# Mutating a minibinder against an FR47-like protein

The target was an FR47-like protein from Pseudoalteromonas, and the sequence used may represent a single domain of it. The site was a mixed surface of helices, strands and loops, with hydrophobic patches set among charged side chains.

Target sequence: MRTNKIHFIQAKESDFDYLVALRKATMVPHLENAGLFLTDAEHKARVLYEYPSSHLIYINEKCVGLAKFKQREHDYYLFQLQIEPQQQGKGLGAQVIKSLIENHSTLPWVLTVLKANPAKRLYEKLGFVQFADDEYEFHFRREPNPQI

Starting minibinder, 93 residues: DDDDFGFGFPDDPFEKLLIVIAKARKEIRKKYPGVKLDAEASEKDVAIIEEVLRKVAKELFPGFEFVKSEREDDGLSLVFRYRGEEYEITVEQ

A model of the two together, with the target as the first chain:
């Protein structure tokens, strides 16, 4: 039996062009379909934001995307998760998030989503629970597994 | 299956500031055709840009604020705030 071997490598400066291309393949079409247009410099600024938190996702020794996350004083925060379009539709997102949680298991995980975002169901299935909200967003937390 | 990674990844505050900027450009183009949100904006134009950014940020993301702009050597810096943290981007030519 074989399972996916998932690991994360902190992005280097030399990975910047890949991450820009990944954003152009994943996020930019959705923005432009909504009529939102930004400059190349602005897209690059998004990639640079919290760049040390950027990690390449490897599945079976192939780079498939980006997980942007960091440890804060009391939790791990997930900024962003992007999978290459050709790797989407295969359940890899859930597997990647599970692997992150297993690798970083001593503190809770935190993220936010817009209330209209249909992906909140995915996070709920992975054990994230709403702990707060504001007018437009849900704030989700997943506690560490308390026992085995 | 619901585990698809397409649309639905977590959003973050920096993406929100980019959305505000994109919508502000659209509104400025429509209402103030001689004004551009770029590094060479005049003092008069900056005042218009700031008013539009403040209005758009409040309309789209009520907990998200446009704070100020500052002229820098390489462009116009825009500062936003969300949940006690500031987020900054420099607009270049």
């Amino acid at each position: 039996m074989r399972t996916n071997k998932i690991h994360f490598i902190q992005a280097k400066e030399s990975d910047f062009d890949y991450l820009v291309a990944l954003r152009k393949a994943t996020m930019v079409p959705h923005l432009e379909n909504a009529g939102l247009f930004l400059t190349d410099a602005e897209h690059k600024a998004r990639v640079l934001y919290e760049y040390p938190s950027s990690h390449l996702i490897y599945i079976n020794e192939k780079c498939v995307g980006l997980a942007k996350f960091k440890q804060r004083e009391h939790d791990y925060y997930l900024f962003q998760l992007q999978i290459e379009p050709q790797q989407q539709g295969k359940g890899l997102g859930a597997q990647v998030i599970k692997s992150l949680i297993e690798n970083h298991s001593t503190l809770p995980w935190v993220l936010t989503v817009l209330k209209a975002n249909p992906a909140k169901r995915l996070y709920e299935k992975l054990g994230f629970v709403q702990f707060a909200d504001d007018e437009y967003e849900f704030h989700f937390r997943r506690e560490p597994n308390p026992q085995i | 299956d619901d585990d698809d990674f397409g649309f639905g990844f977590p959003d973050d505050p920096f993406e929100k500031l980019l959305i505000v900027i994109a919508k502000a450009r659209k509104e400025i183009r429509k209402k103030y055709p001689g004004v551009k949100l770029d590094a060479e904006a005049s003092e008069k134009d900056v005042a218009i840009i700031e008013e539009v950014l403040r209005k758009v940020a409040k309309e789209l993301f009520p907990g998200f604020e446009f704070v100020k702009s500052e002229r820098e050597d390489d462009g116009l810096s825009l500062v936003f705030r969300y949940r006690g943290e500031e987020y900054e981007i420099t607009v270049e030519q």

Every structure described here, and every gain, loss or lack of change in binding, was computed rather than measured.

In the starting model, the binder laid its first helix across the target's M27, L36, L38 and the helical stretch from E42 to Y49. The loop preceding the binder's helix reached the target's L78 and Y123, while later loops and the third strand added further contacts. Each candidate was made from the best design so far, the current lead, and compared with it.

## 1. A22T

Under A22T, the interface with the target was predicted to become far weaker. The binder's A22, in the first helix, had rested against the target's L36 and L38, and the threonine variant could not be placed reliably. Threonine is bulkier, more polar and less comfortable in a helix than alanine, so it probably fitted poorly against those leucines. The starting design remained the current lead.

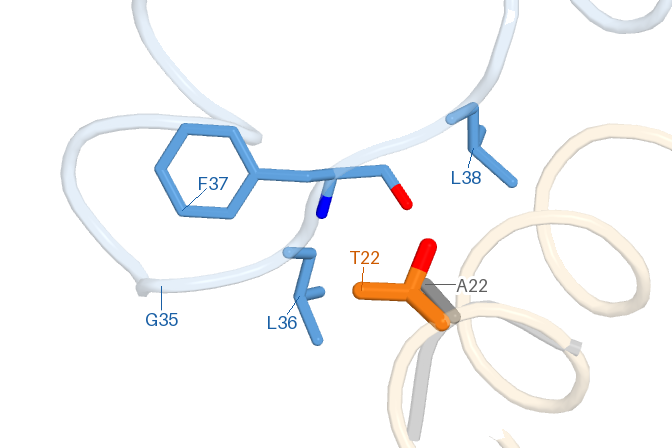
A22T beside the target's L36 and L38, with the old side chain in gray, the new one in orange and target residues in blue. Only one of the repeated predictions is pictured each time, with dashes for its possible hydrogen bonds; the text follows the consensus of the predictions, so the two can differ.

## 2. F14D

With F14D, the modelled complex seemed far more loosely bound. The binder's F14, early in the first helix, had lain against the target's A45, R46 and Y49. An aspartate might in principle have paired with that arginine, but no convincing binding mode emerged. A short charged group presumably could not replace the ring's broad nonpolar surface, and the mutation was dropped.

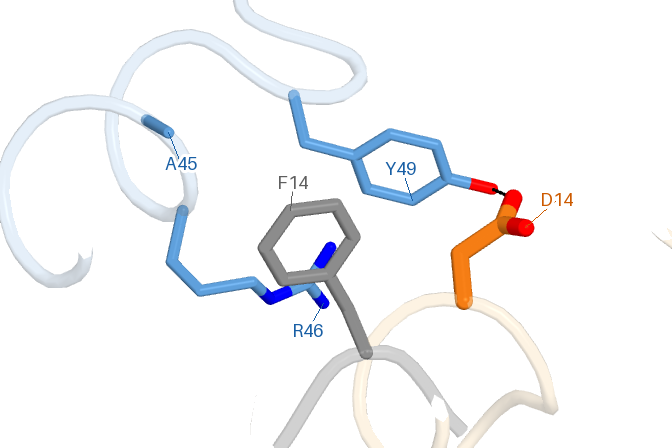
F14D with the target's A45, R46 and Y49.

## 3. G8L and E59S

Here G8L and E59S sharply lowered predicted binding. The binder's G8, in the opening loop, had only grazed the target's N117, and its E59, in the second helix, had been similarly marginal against the target's Y136. Such light contacts did not explain why the candidate lacked a dependable placement. The loop may have needed glycine's flexibility, but the two effects could not be separated, and neither mutation was kept.

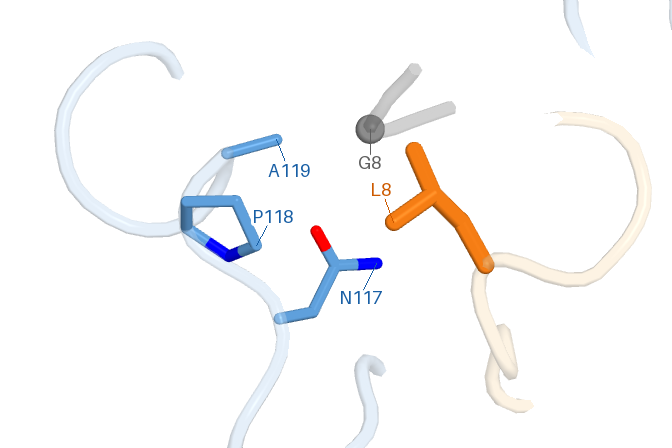
G8L near the target's N117, P118 and A119.

## 4. F14Y

Swapped into the current lead, F14Y severely impaired computed binding to the target. It added only a hydroxyl to the ring that had met the target's A45, R46 and Y49, yet the binder's position became uncertain. Together with F14D, this suggested a closely fitted patch with little tolerance for altered shape or added polarity. Phenylalanine stayed.

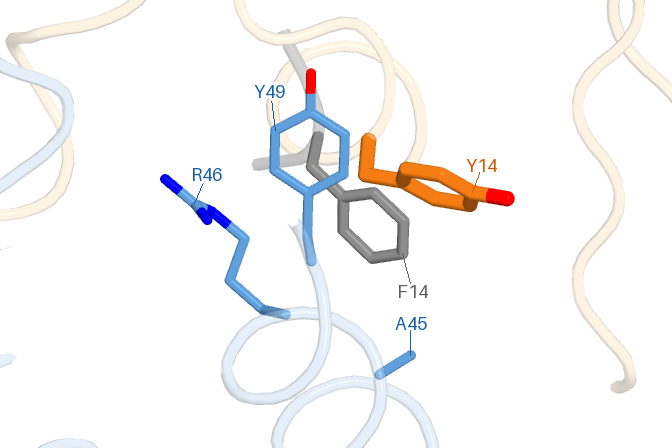
F14Y alongside the target's A45, R46 and Y49.

## 5. I19L and P62A

Following I19L and P62A, the complex was predicted to be much less stable. The binder's I19, in the first helix, had touched the target's L36, while its loop residue P62 had leaned on the target's E135 and Y136. No trustworthy new contacts could be read. Leucine shifts a side-chain branch and alanine relaxes a loop that proline restrains, so either could have disturbed the fit. Both were discarded.

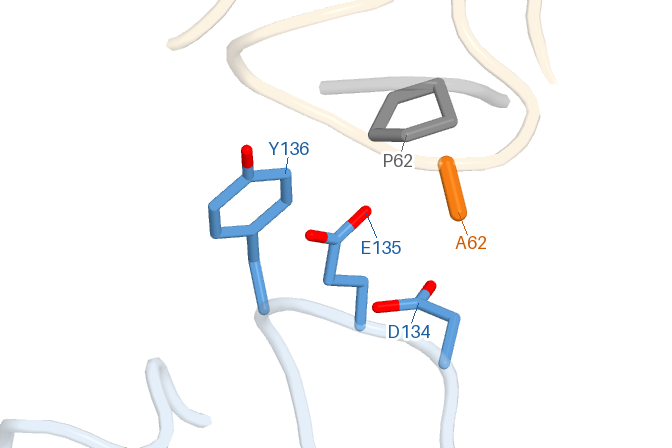
P62A beside the target's D134, E135 and Y136.

## 6. K16Y

For K16Y, the computed consequence was much worse binding. From the first helix, the binder's K16 had lain along the target's E137 and formed a salt bridge with it. Tyrosine replaced a flexible cation with a neutral ring, and the candidate had no well-defined place on the target. Loss of the charge pair was a likely cause, perhaps compounded by bulk, and lysine was retained.

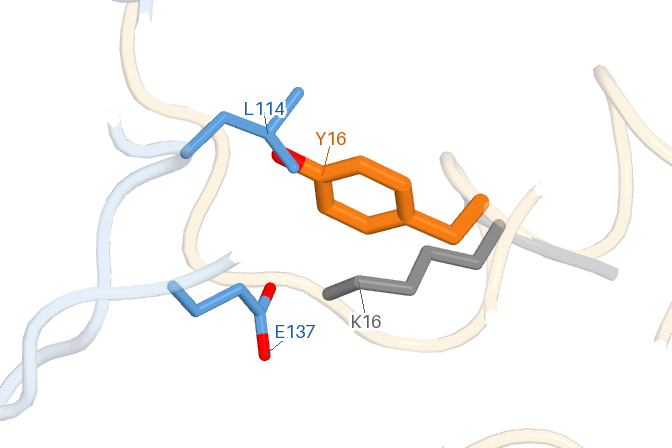
K16Y with the target's L114 and E137.

## 7. F7W

Under F7W, the interface was predicted to become stronger. The binder's F7, in the opening loop, had brushed the target's H30, N117, P118 and A119, whereas the tryptophan held no consistent contact with the target. The contacts therefore did not explain the gain, although the larger ring may have influenced how the loop settled. This candidate became the current lead.

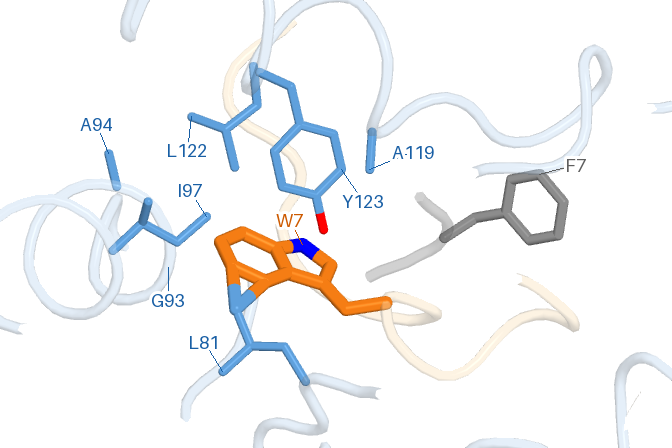
F7W shown with target residues including L81, I97, A119, L122 and Y123.

## 8. R25H and F61Q

With R25H and F61Q, the complex seemed much more loosely bound in the prediction. The binder's R25, in the first helix, had formed a salt bridge with the target's E42, and its loop residue F61 had sat against the target's Y136. Histidine is shorter than arginine and mostly uncharged, and glutamine lacks an aromatic face. Either loss might account for the absence of a credible bound arrangement, and the pair was set aside.

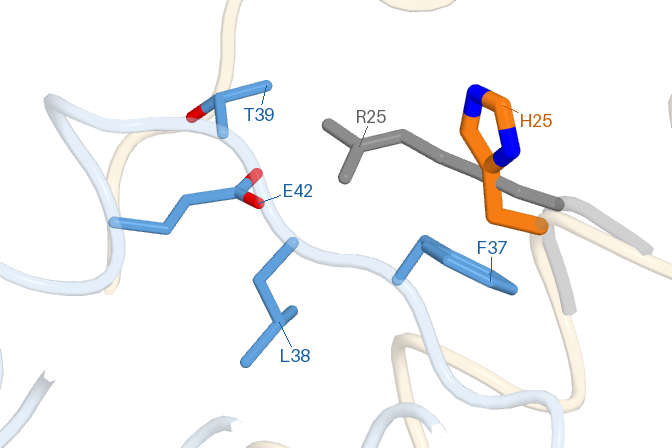
R25H near the target's F37, L38, T39 and E42.

## 9. D11I and K26R

Here D11I and K26R raised predicted binding. In the opening loop, the binder's D11 had touched the target's T112 and hydrogen-bonded to it through the backbone. I11 made a backbone-to-backbone hydrogen bond with T112 and nestled against the target's V113 and L114, a sensible setting for a branched hydrophobic residue that favors extended conformations.

In the first helix, the binder's K26 had scarcely reached the target's G35, whereas R26 hydrogen-bonded to the backbone of both A34 and G35. Elsewhere, packing was lost between the binder's K23 and the target's L36, and between the binder's R83 and the target's H139. This comparison alone could not apportion the gain. Both mutations joined F7W in the current lead.

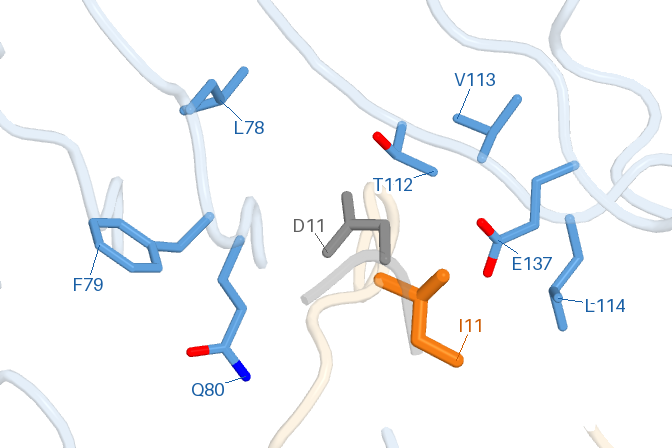
D11I with target residues including F79, T112, V113 and L114.

## 10. D2S

Introduced into the current lead, D2S did not appreciably alter expected binding. Neither aspartate nor serine at this loop position, near the binder's amino terminus, kept a lasting contact with the target, so the charge apparently mattered little. The mutation was not carried forward.

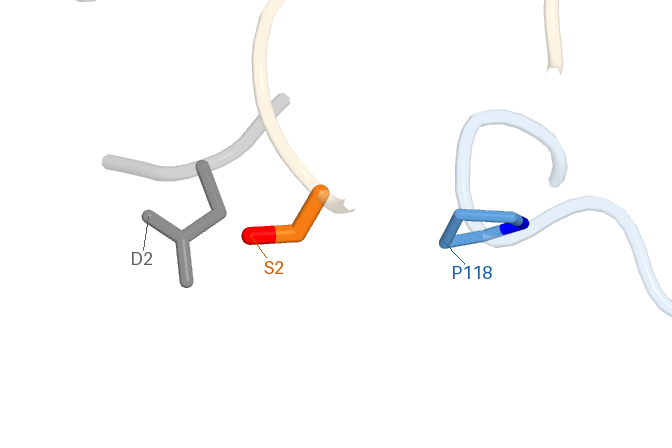
D2S shown with the target's P118.

## 11. K23Q

Following K23Q, the modelled complex was far less stable. In the current lead, the binder's K23, in the first helix, only skimmed the target's L36, and glutamine made no persistent contact. The hydrogen bond from the binder's R83 to the target's H139 also disappeared. These modest changes did not readily explain so large a drop, though removing a positive charge may have acted indirectly. Lysine stayed.

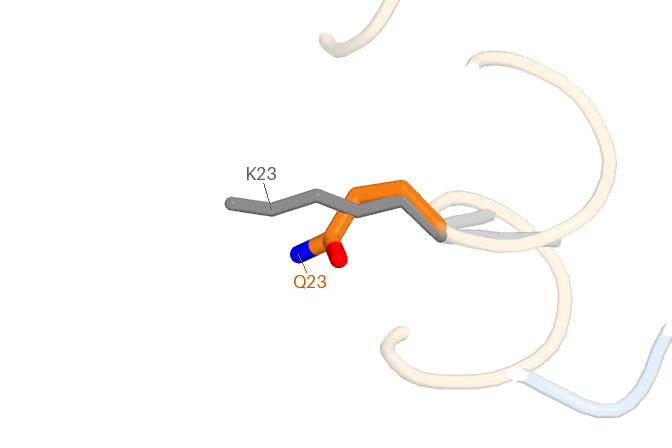
K23Q, with no target residue close enough to be drawn.

## 12. G6K and L53A

In the case of G6K and L53A, predicted binding roughly held. The binder's G6, in the opening loop, had no regular partner, and lysine there just reached the target's H30. Position 53, in the binder's second helix, made no sustained target contact as either residue.

Elsewhere, the binder's W7 settled against the target's N117 and its R25 hydrogen-bonded to the backbone of the target's F37, while its I89 parted from the target's A45. These shifts brought no clear net benefit, and the current lead was unchanged.

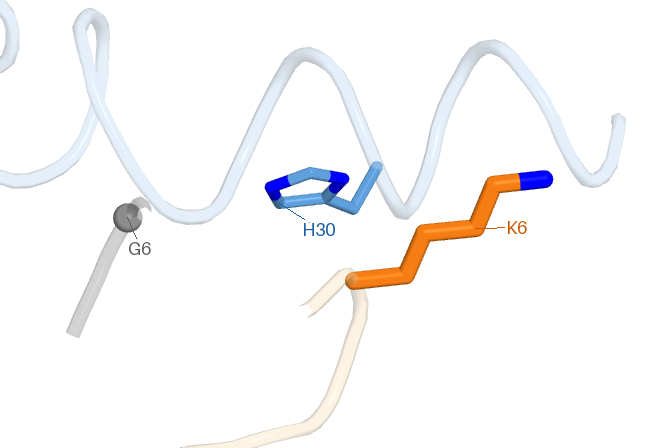
G6K near the target's H30.

## 13. V91T

Under V91T, the computed interface became far weaker. The binder's V91, in the third strand, had made only glancing contact with the target's E42, which hardly explained why the variant could not be positioned with confidence. Threonine has nearly valine's shape, so its hydroxyl may have unsettled the binder's own hydrophobic packing. The mutation was rejected.

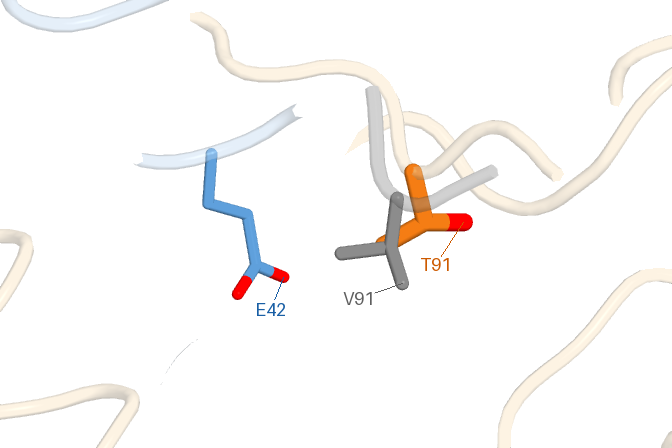
V91T beside the target's E42.

## 14. R26K

With R26K, the modelled complex seemed about as tightly bound. Restoring lysine in the binder's first helix reduced the hydrogen bonds with the target's A34 and G35 to faint contacts. The binder's F5 picked up the target's I83, its P62 moved from the target's Y136 to D134, and its R83 lost the hydrogen bond to the target's H139.

This candidate was effectively the F7W design plus D11I, so the earlier gain was probably due mainly to the isoleucine. It also suggested that losing the R83 hydrogen bond could not by itself explain K23Q. The current lead kept R26.

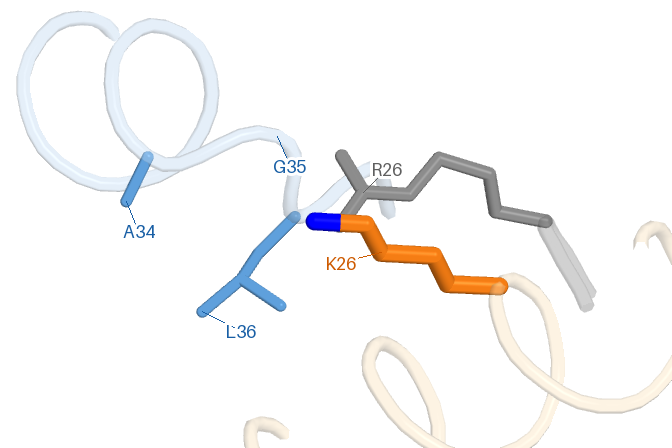
R26K with the target's A34, G35 and L36.

## 15. F14I and I21K

Here F14I and I21K greatly lowered predicted binding. Both lay in the binder's first helix, where F14 had covered the target's A45, R46 and Y49, and I21 had lightly touched the target's L38 and E42. No reliable complex emerged. Losing phenylalanine fitted the earlier results at position 14, but the new lysine could also have contributed. Neither mutation was adopted.

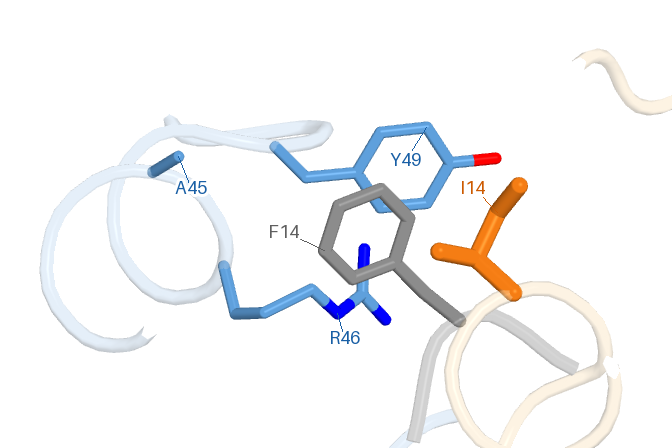
F14I next to the target's A45, R46 and Y49.

## The final design and what the target wanted

The best design was candidate 9, which carried F7W, D11I and K26R. It was predicted to bind far better than the starting design, with a confidently modelled interface.

Final sequence: DDDDFGWGFPIDPFEKLLIVIAKARREIRKKYPGVKLDAEASEKDVAIIEEVLRKVAKELFPGFEFVKSEREDDGLSLVFRYRGEEYEITVEQ

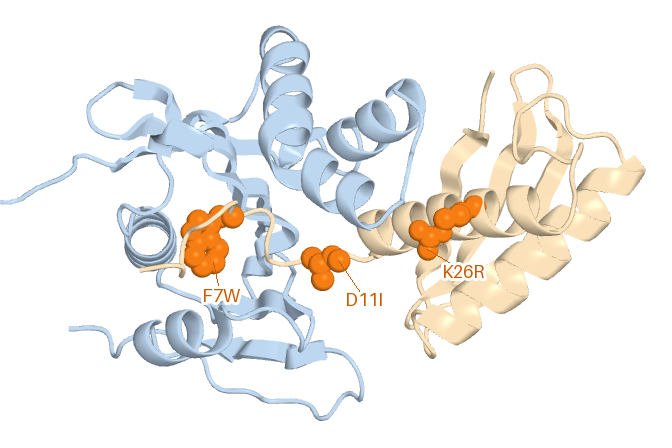
The whole final complex, with the target in pale blue, the binder in pale orange and the side chains changed by F7W, D11I and K26R as orange spheres.

The predictions favored a binder helix with a closely fitted nonpolar face: phenylalanine at 14 against the target's A45, R46 and Y49, alanine at 22 against its L36 and L38, and aliphatic residues at binder positions 18 and 19. Complementary charges surrounded that face. The binder's D12 and E15 paired with the target's R46, E15 also with its R23, and the binder's K16 and R25 with the target's E137 and E42 respectively. Of those charges, only K16 was tested alone.

In the binder's opening loop, the predictions favored hydrophobic isoleucine at 11, along the target strand from T112 to L114, and tryptophan at 7 for less obvious reasons. Arginine and lysine served about equally at binder position 26. The binder changes to avoid were polar replacements for F14, threonine at 22 or 91, tyrosine at 16 and glutamine at 23. As positions 23 and 91 showed, a side chain with little target contact could still matter greatly to predicted binding.